Interviewer: The target is an ABM domain-containing protein: MITEVVQVDIKPGQEKDFEQAVEMAQSIFKRSKGWKSLEIHRSIEKPSRYRLFIKWETLESHTVDFREGPNFTEWRALVGPYFAAPPEVEHMTAIGKF

The starting nanobody, numbered sequentially along its chain, is: EVQLLESGGGLVQPGGSLRLSCAASGFDFRYYAMSWVRQAPGKGPEWVSGITARSNIIYYADSVQGRFTISRDNSKNTLYLQMNSLRAEDTAVYYCARDLLDPFPGFPVSLNPDSRGQGTLVTVSS

Here is the predicted structure of the unmutated complex.
């Protein structure tokens, strides 16, 4: 299991619309092979900045199966219009839980 | 560490051809989409072409459609750009980039140094 960490900056004034779009995207992720969970966090210091923490069974579940399938196209269409800049994406493995 | 090393640039006459290569290391190349981005002198970066990890989806900017061909060899961790029918406006530094750099309408093109190489210069001049 790996964590996809996404940082996105949202166009000022469109934060609520973006949050609603992510909520609508739940069904897209639930249909996606290897998807496990999604958490979305809003920055306190930078209110237009968000981080998404998306759990995937494998790196390939995200970078190949999701990225190369129709579910990515739907996700991009729902949330892409709100982005002020390209998302920053990193993949991580858990090393501890305390 | 991610390393991307572009090569194959040079001076060519209009109508000529060049083949660019990008050698990748420090990550599993098989799992990432790759792109070519170019930057002409005094201009912002321009996305040129992209290819998915399994090469099943390929994208081209309108300015290069029909003249450039992107490809990859995952067994060699190498990305390619075949450039034919070159024009003066193709003069730029060409970068390969690892990422989901997509031709999304309205998304700005980014040349994040952590996700691109040093570039290779292509000069098209009579």
């Amino acid at each position: 299991m790996i964590t996809e960490v996404v940082q996105v900056d949202i166009k000022p004034g469109q934060e609520k619309d973006f949050e609603q779009a992510v909520e609508m995207a739940q069904s897209i992720f639930k249909r996606s092979k290897g998807w496990k969970s999604l958490e979305i966090h809003r920055s306190i210091e930078k209110p237009s900045r968000y981080r998404l923490f998306i759990k995937w069974e494998t790196l390939e579940s995200h970078t190949v199966d999701f990225r190369e399938g129709p579910n990515f196209t739907e996700w991009r269409a729902l949330v892409g219009p709100y982005f002020a800049a390209p998302p920053e994406v990193e993949h991580m493995t858990a090393i501890g839980k305390f | 560490e991610v390393q991307l090393l572009e090569s194959g640039g040079g001076l060519v006459q209009p109508g000529g051809s060049l083949r660019l290569s990008c050698a990748a290391s420090g990550f599993d190349f098989r799992y990432y989409a790759m792109s070519w981005v170019r930057q002409a002198p005094g201009k912002g970066p321009e996305w040129v072409s992209g290819i998915t990890a399994r090469s099943n989806i390929i994208y081209y900017a309108d300015s290069v459609q029909g003249r450039f061909t992107i490809s990859r060899d995952n067994s060699k961790n190498t990305l390619y750009l075949q450039m034919n029918s070159l024009r003066a406006e193709d003069t730029a530094v060409y970068y390969c980039a690892r990422d989901l750099l997509d031709p999304f309408p309205g998304f700005p093109v980014s040349l994040n140094p952590d996700s691109r190489g040093q570039g290779t210069l292509v000069t098209v001049s009579s």

Designer: Every structure and outcome here is a computed prediction, and none comes from a laboratory measurement.

Interviewer: The first step is Y32E in the binder's CDR1, where tyrosine grazes the target's L59, T63 and H91. What happens?

Designer: Predicted affinity falls, so the start remains the incumbent, our best design so far. The variant has no reliable modelled placement, but a charge may sit poorly beside the target's nonpolar L59.

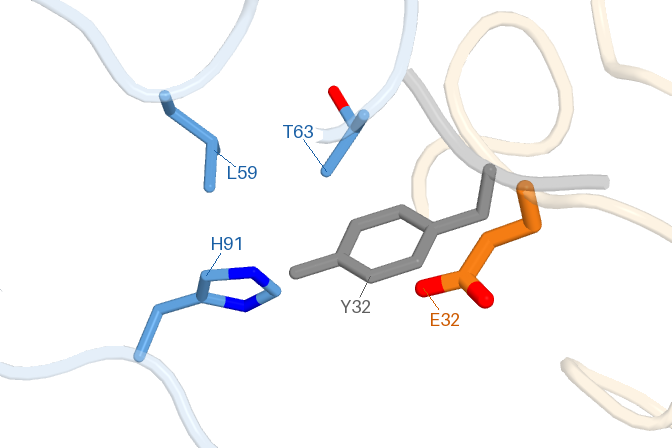
Y32E near target L59, T63 and H91, with the old side chain gray, the new one orange and target residues blue. Throughout, dashed lines are the polar contacts of just the one model drawn; the discussion ignores those that don't recur across predictions.

Interviewer: In CDR2, R54 lies against target V64 and E68, making a salt bridge and a backbone hydrogen bond with E68. What about R54D?

Designer: Computed binding goes down, and the pose is uncertain. Reversing the charge probably turns attraction to E68 into repulsion. Arginine stays.

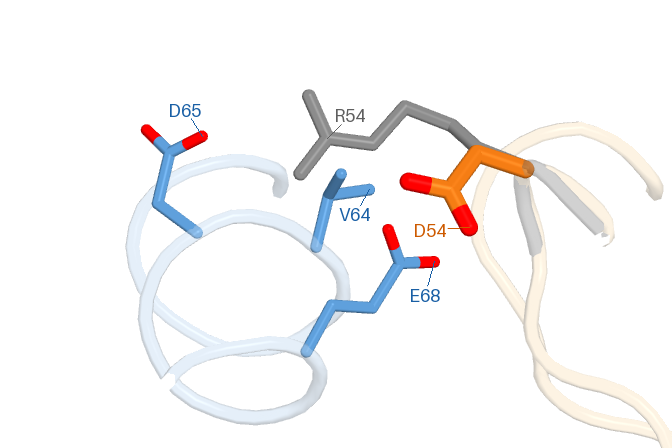
R54D, laid onto the earlier design's pose, with target V64, D65 and E68.

Interviewer: P108 in CDR3 just brushes target P86. How does P108D fare?

Designer: It is expected to be a weaker binder and is set aside. With no dependable pose, there are no new contacts to explain why.

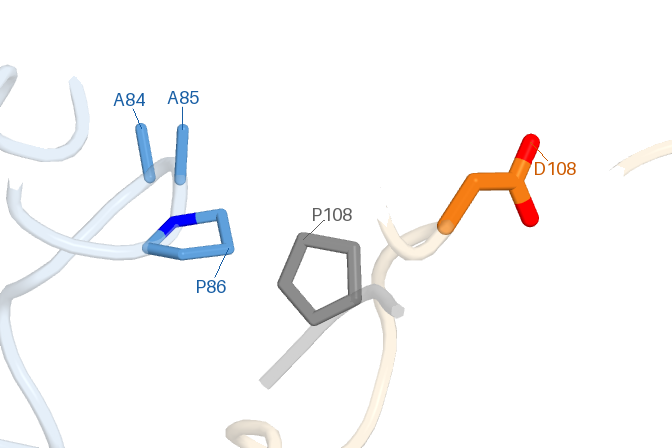
P108D with target A84, A85 and P86.

Interviewer: Y31 in CDR1 rests on target L59 and E60, with a backbone hydrogen bond to T63. What does Y31L do?

Designer: Predicted affinity rises, making this the incumbent. Leucine keeps those contacts and also reaches target V64, while the binder's P103 gains a backbone hydrogen bond to target R76. A compact, branched hydrophobic side chain may fit this helix surface better than a broad aromatic ring.

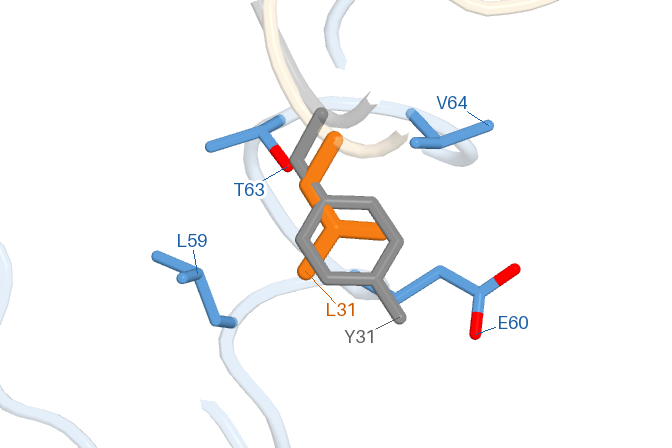
Y31L with target L59, E60, T63 and V64.

Interviewer: And L31E, replacing the leucine that now meets target L59, E60, T63 and V64?

Designer: Computed binding goes down sharply, so leucine stays. No trustworthy pose emerges, but glutamate would bring a charge to a largely nonpolar patch, beside the target's already negative E60.

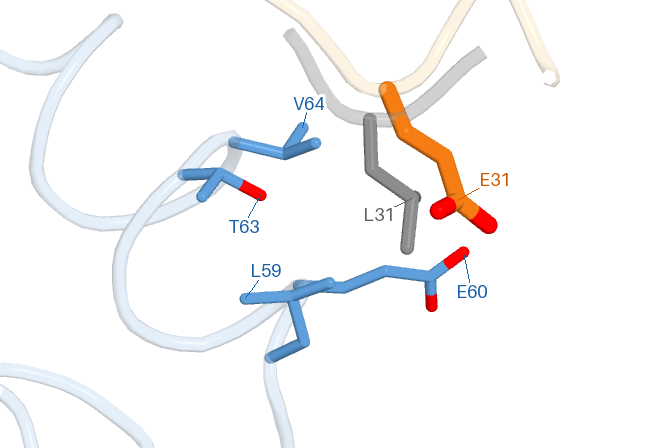
L31E with target L59, E60, T63 and V64.

Interviewer: In the incumbent, F107 of CDR3 sits against the target loop at A84, A85 and P86. What comes of F107L?

Designer: Computed binding goes up, and the swap joins Y31L in the incumbent. Leucine contacts target F83, A85 and P86. It preserves the hydrophobic character, and its smaller size perhaps lets it settle more easily against this nonpolar loop.

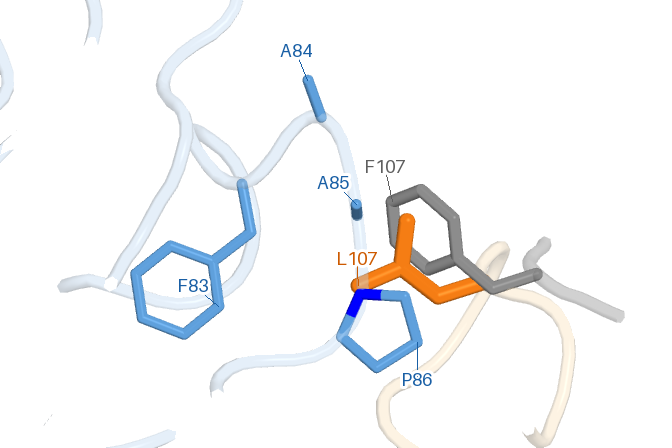
F107L with target F83, A84, A85 and P86.

Interviewer: A53 in CDR2 makes a backbone hydrogen bond to target E68. What is the effect of A53G?

Designer: Predicted affinity falls steeply, and alanine is retained. The hydrogen bond survives, though the binder's Y32 loses its contact with target T63. Glycine allows more backbone conformations, so it may loosen a loop that alanine helps hold in shape.

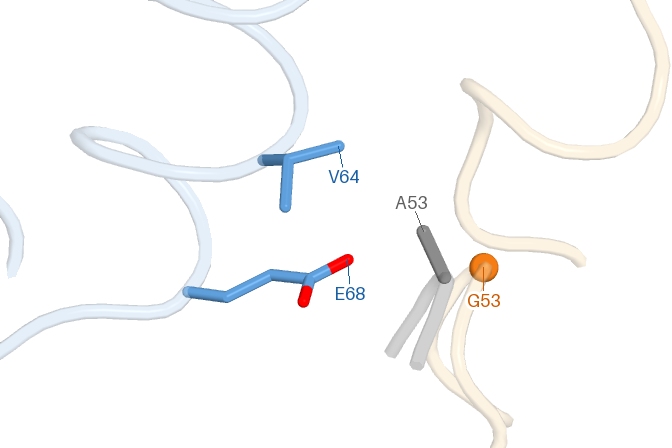
A53G with target V64 and E68.

Interviewer: The next step is R54M, at the arginine that leans on target V64 and pairs with E68. How does it compare?

Designer: This is expected to be a much weaker binder, so R54 stays. Its placement is unresolved. Methionine is long but uncharged, and together with R54D it suggests that the positive charge facing E68 matters.

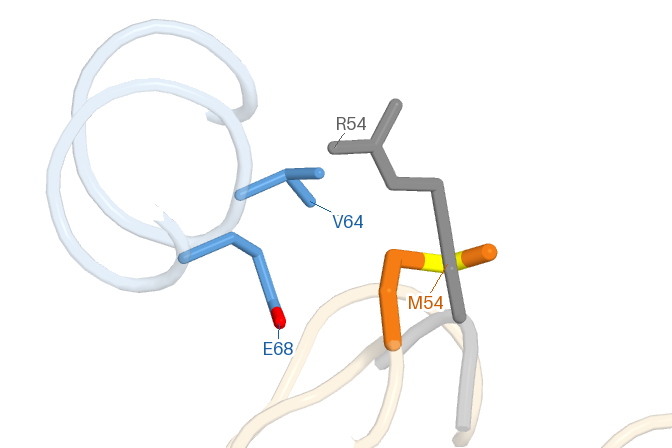
R54M with target V64 and E68.

Interviewer: P103 in CDR3 has that backbone hydrogen bond to target R76. What follows from P103D?

Designer: Computed binding goes down, and the swap is dropped. Aspartate trades that bond for a salt bridge with target R67 and contact with F72. Meanwhile the binder's D99 loses its own bridge to R67, and Y32 leaves target T63. The new ion pair may simply displace an existing one.

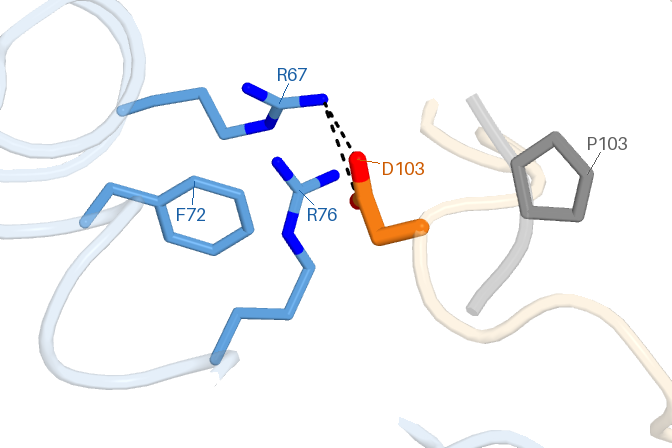
P103D with target R67, F72 and R76.

Interviewer: The binder's Y32 now presses against target L59 and T63. What about Y32N?

Designer: Predicted affinity falls a long way, so tyrosine remains. Asparagine holds no lasting contact with the target. The binder also loses R54's backbone hydrogen bond to E68 and D99's salt bridge to R67. Like glutamate earlier, it lacks the ring, which may both cover the helix and support neighbouring contacts.

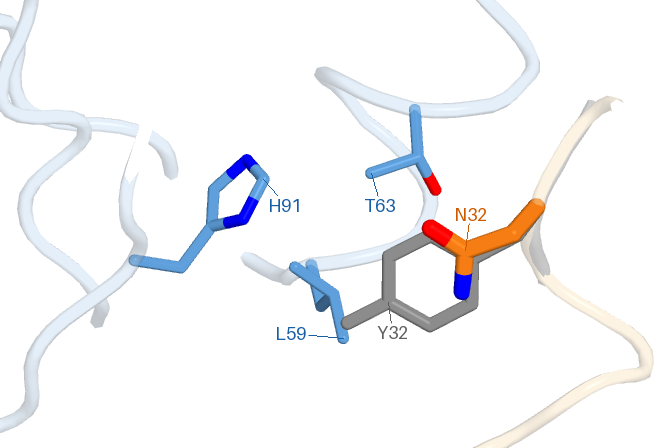
Y32N with target L59, T63 and H91.

Interviewer: What does P108G do, at the binder proline that skims target P86?

Designer: Computed binding is essentially unchanged, and the incumbent keeps its proline. Glycine skims P86 too, so the proline ring itself seems dispensable.

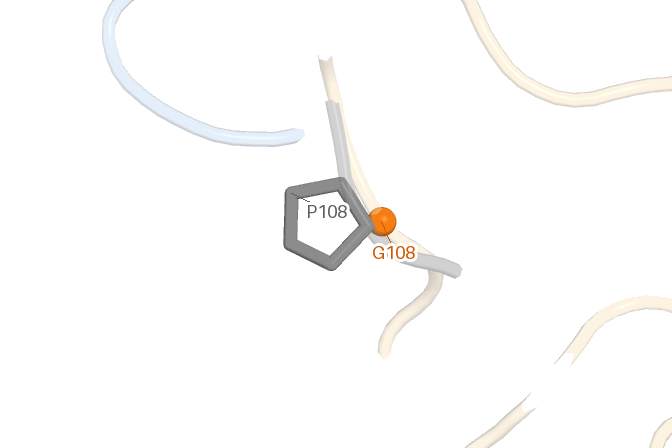
P108G, with no target residue close enough to be drawn.

Interviewer: And P108S, at that same light contact with target P86?

Designer: Here predicted affinity falls, and proline stays again. Serine still brushes P86, but the binder's Y32 comes away from target L59. Since aspartate also lowers computed binding and glycine does not, a polar side chain may be unwelcome, though the local contacts don't show why.

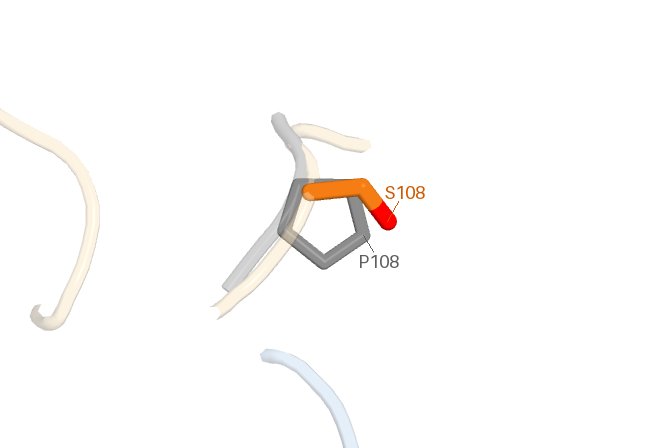
P108S, with no target residue near enough to appear.

Interviewer: D99 in CDR3 forms a salt bridge with target R67. How does D99Y turn out?

Designer: A far weaker binder is expected, so aspartate is kept. The variant cannot be placed with confidence. Losing the charge pair could be responsible, as could crowding from the ring, and this swap cannot separate the two.

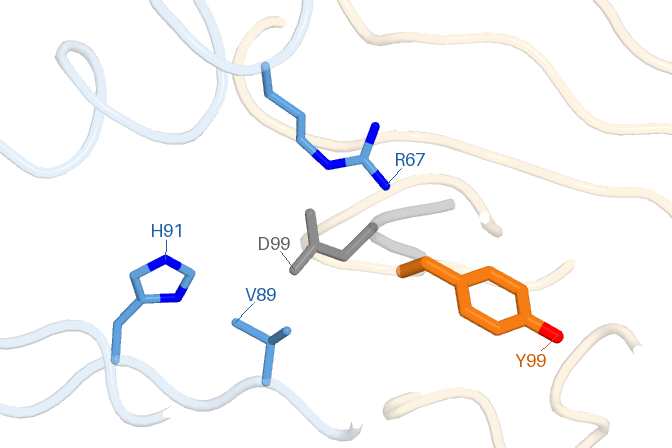
D99Y with target R67, V89 and H91.

Interviewer: The binder's L107 lies along target F83, A85 and P86. What happens with L107D?

Designer: Computed binding goes down, leaving the incumbent in place. Aspartate forms a salt bridge with target R76, and the binder shifts. Its L100, L101 and P108 pick up target V89, P87 and A85 respectively, while P103 loses its hydrogen bond to R76 and F104 loses contact with P87. The gains apparently don't repay the disruption of the earlier fit.

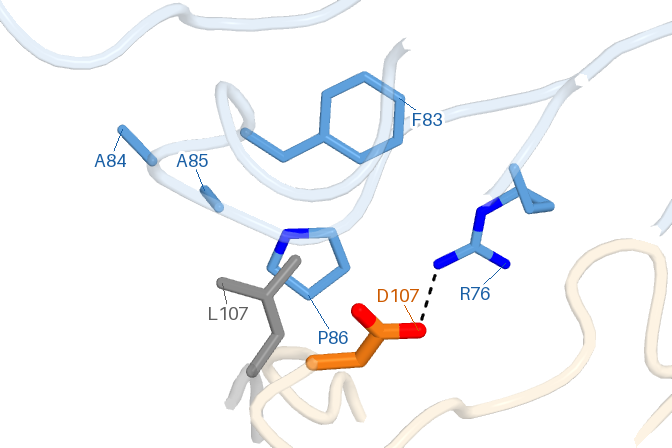
L107D with target R76, F83, A84, A85 and P86.

Interviewer: P105 in CDR3 makes only glancing contact with target R76. What about P105Y?

Designer: Predicted affinity falls markedly, and the swap is discarded. Tyrosine does reach target G80 and P81, so the contacts alone don't explain the result. Proline restricts the backbone, and its value may lie in shaping CDR3.

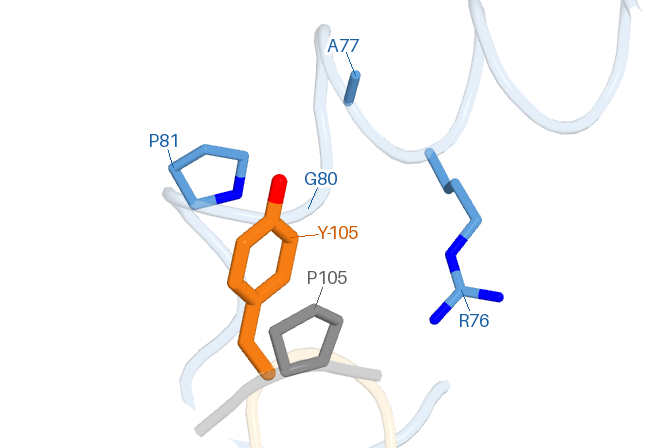
P105Y with target R76, A77, G80 and P81.

Interviewer: How does L107E fare, replacing the leucine against target F83, A85 and P86?

Designer: Computed binding goes down heavily, so leucine stays. Glutamate bridges to target R76, but the binder's P103 loses its hydrogen bond there, and F104 parts from target F83 and P87. Both acidic swaps suggest that pairing with R76 from this position disturbs more valuable nonpolar packing.

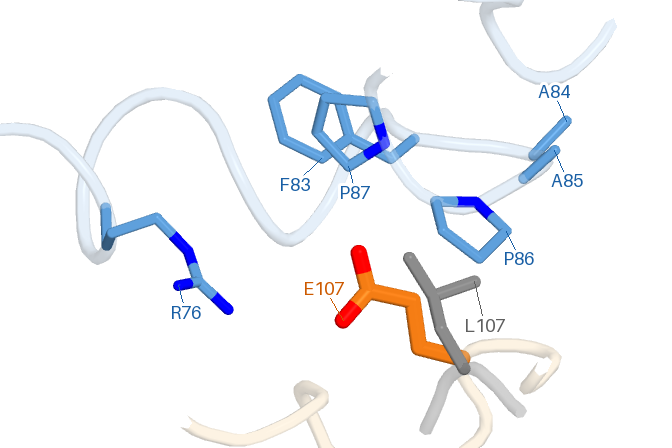
L107E with target R76 and F83 through P87.

Interviewer: And P105Q, at the binder proline on the fringe of target R76?

Designer: It is expected to be a much weaker binder and is not carried forward. Glutamine finds no stable partner, and the binder's P103 loses its hydrogen bond to R76. Large predicted losses from two quite different replacements support the idea that proline sets the loop's shape.

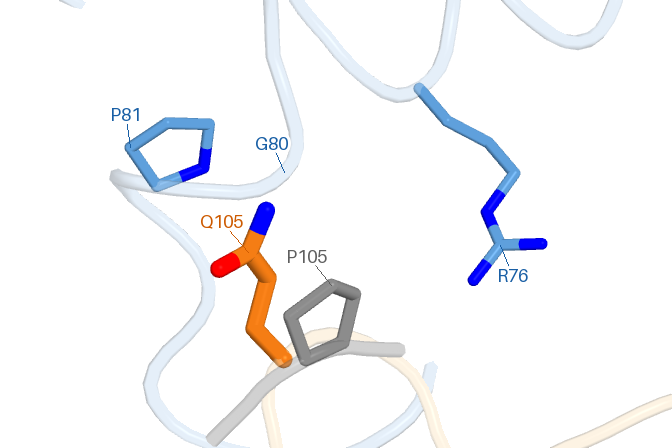
P105Q with target R76, G80 and P81.

Interviewer: D28 in CDR1 has no consistent contact with the target. What does D28P bring?

Designer: Predicted affinity rises, and this becomes the incumbent. Proline lightly touches target L59, while the binder's Y32 loses contact with target T63, so the contacts offer little explanation. Proline might stiffen CDR1 in a useful shape, or removing a negative charge might help.

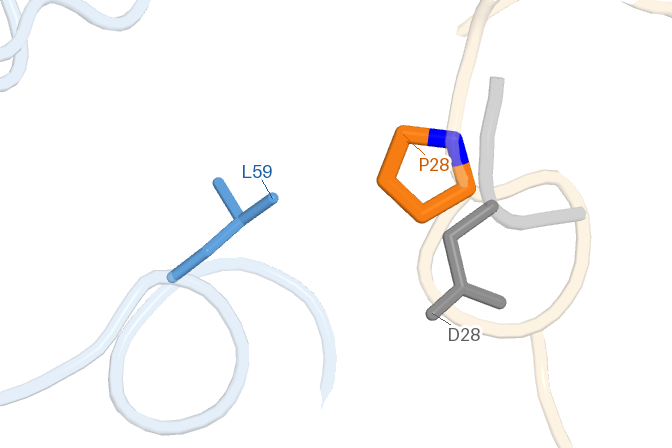
D28P with target L59.

Interviewer: Which design comes out best overall?

Designer: The one carrying D28P, Y31L and F107L, which is expected to be a far stronger binder than the start and has a confidently modelled interface. Its sequence is: EVQLLESGGGLVQPGGSLRLSCAASGFPFRLYAMSWVRQAPGKGPEWVSGITARSNIIYYADSVQGRFTISRDNSKNTLYLQMNSLRAEDTAVYYCARDLLDPFPGLPVSLNPDSRGQGTLVTVSS

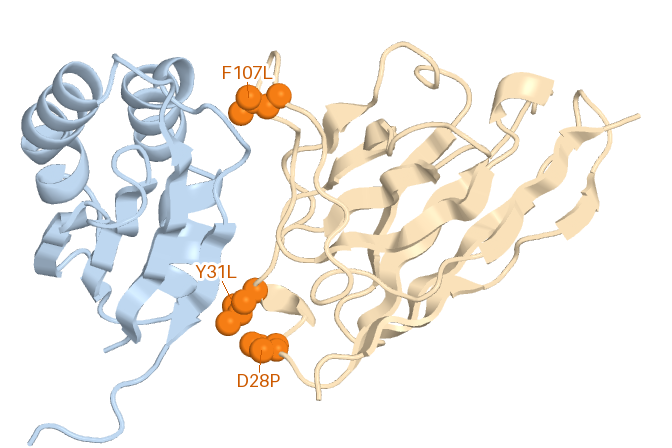
The whole final complex, with the target pale blue, the binder pale orange and side chains that differ from the start as orange spheres.

Interviewer: So what does this target want from a binder?

Designer: The predictions favor nonpolar packing in two areas, supported by well-placed charges. On the target helix around L59 and V64, they prefer leucine at binder position 31, with tyrosine beside it at 32. On the target loop from F83 to P86, they prefer leucine at 107. At both 31 and 107, leucine ranks above the starting aromatic residue. The binder's F104 also covers target R76, G80, F83 and P87, though no swap tests it.

Target E68 is best met by arginine at binder position 54, with alanine at 53 supplying a backbone hydrogen bond and the untested T52 resting alongside. Target R76 takes a backbone hydrogen bond with the binder's P103 and a salt bridge with D102, also untested. The predictions further favor prolines at binder positions 28 and 105, possibly for loop shape, and aspartate over tyrosine at 99, although its bridge to target R67 is not among the final design's contacts.

They disfavor acidic residues at binder positions 31, 32, 54, 103, 107 and 108, along with asparagine at 32, glycine at 53, methionine at 54, tyrosine or glutamine at 105, and serine at 108. In these models, a new salt bridge is a poor trade when it costs the packing and hydrogen bonds already in place.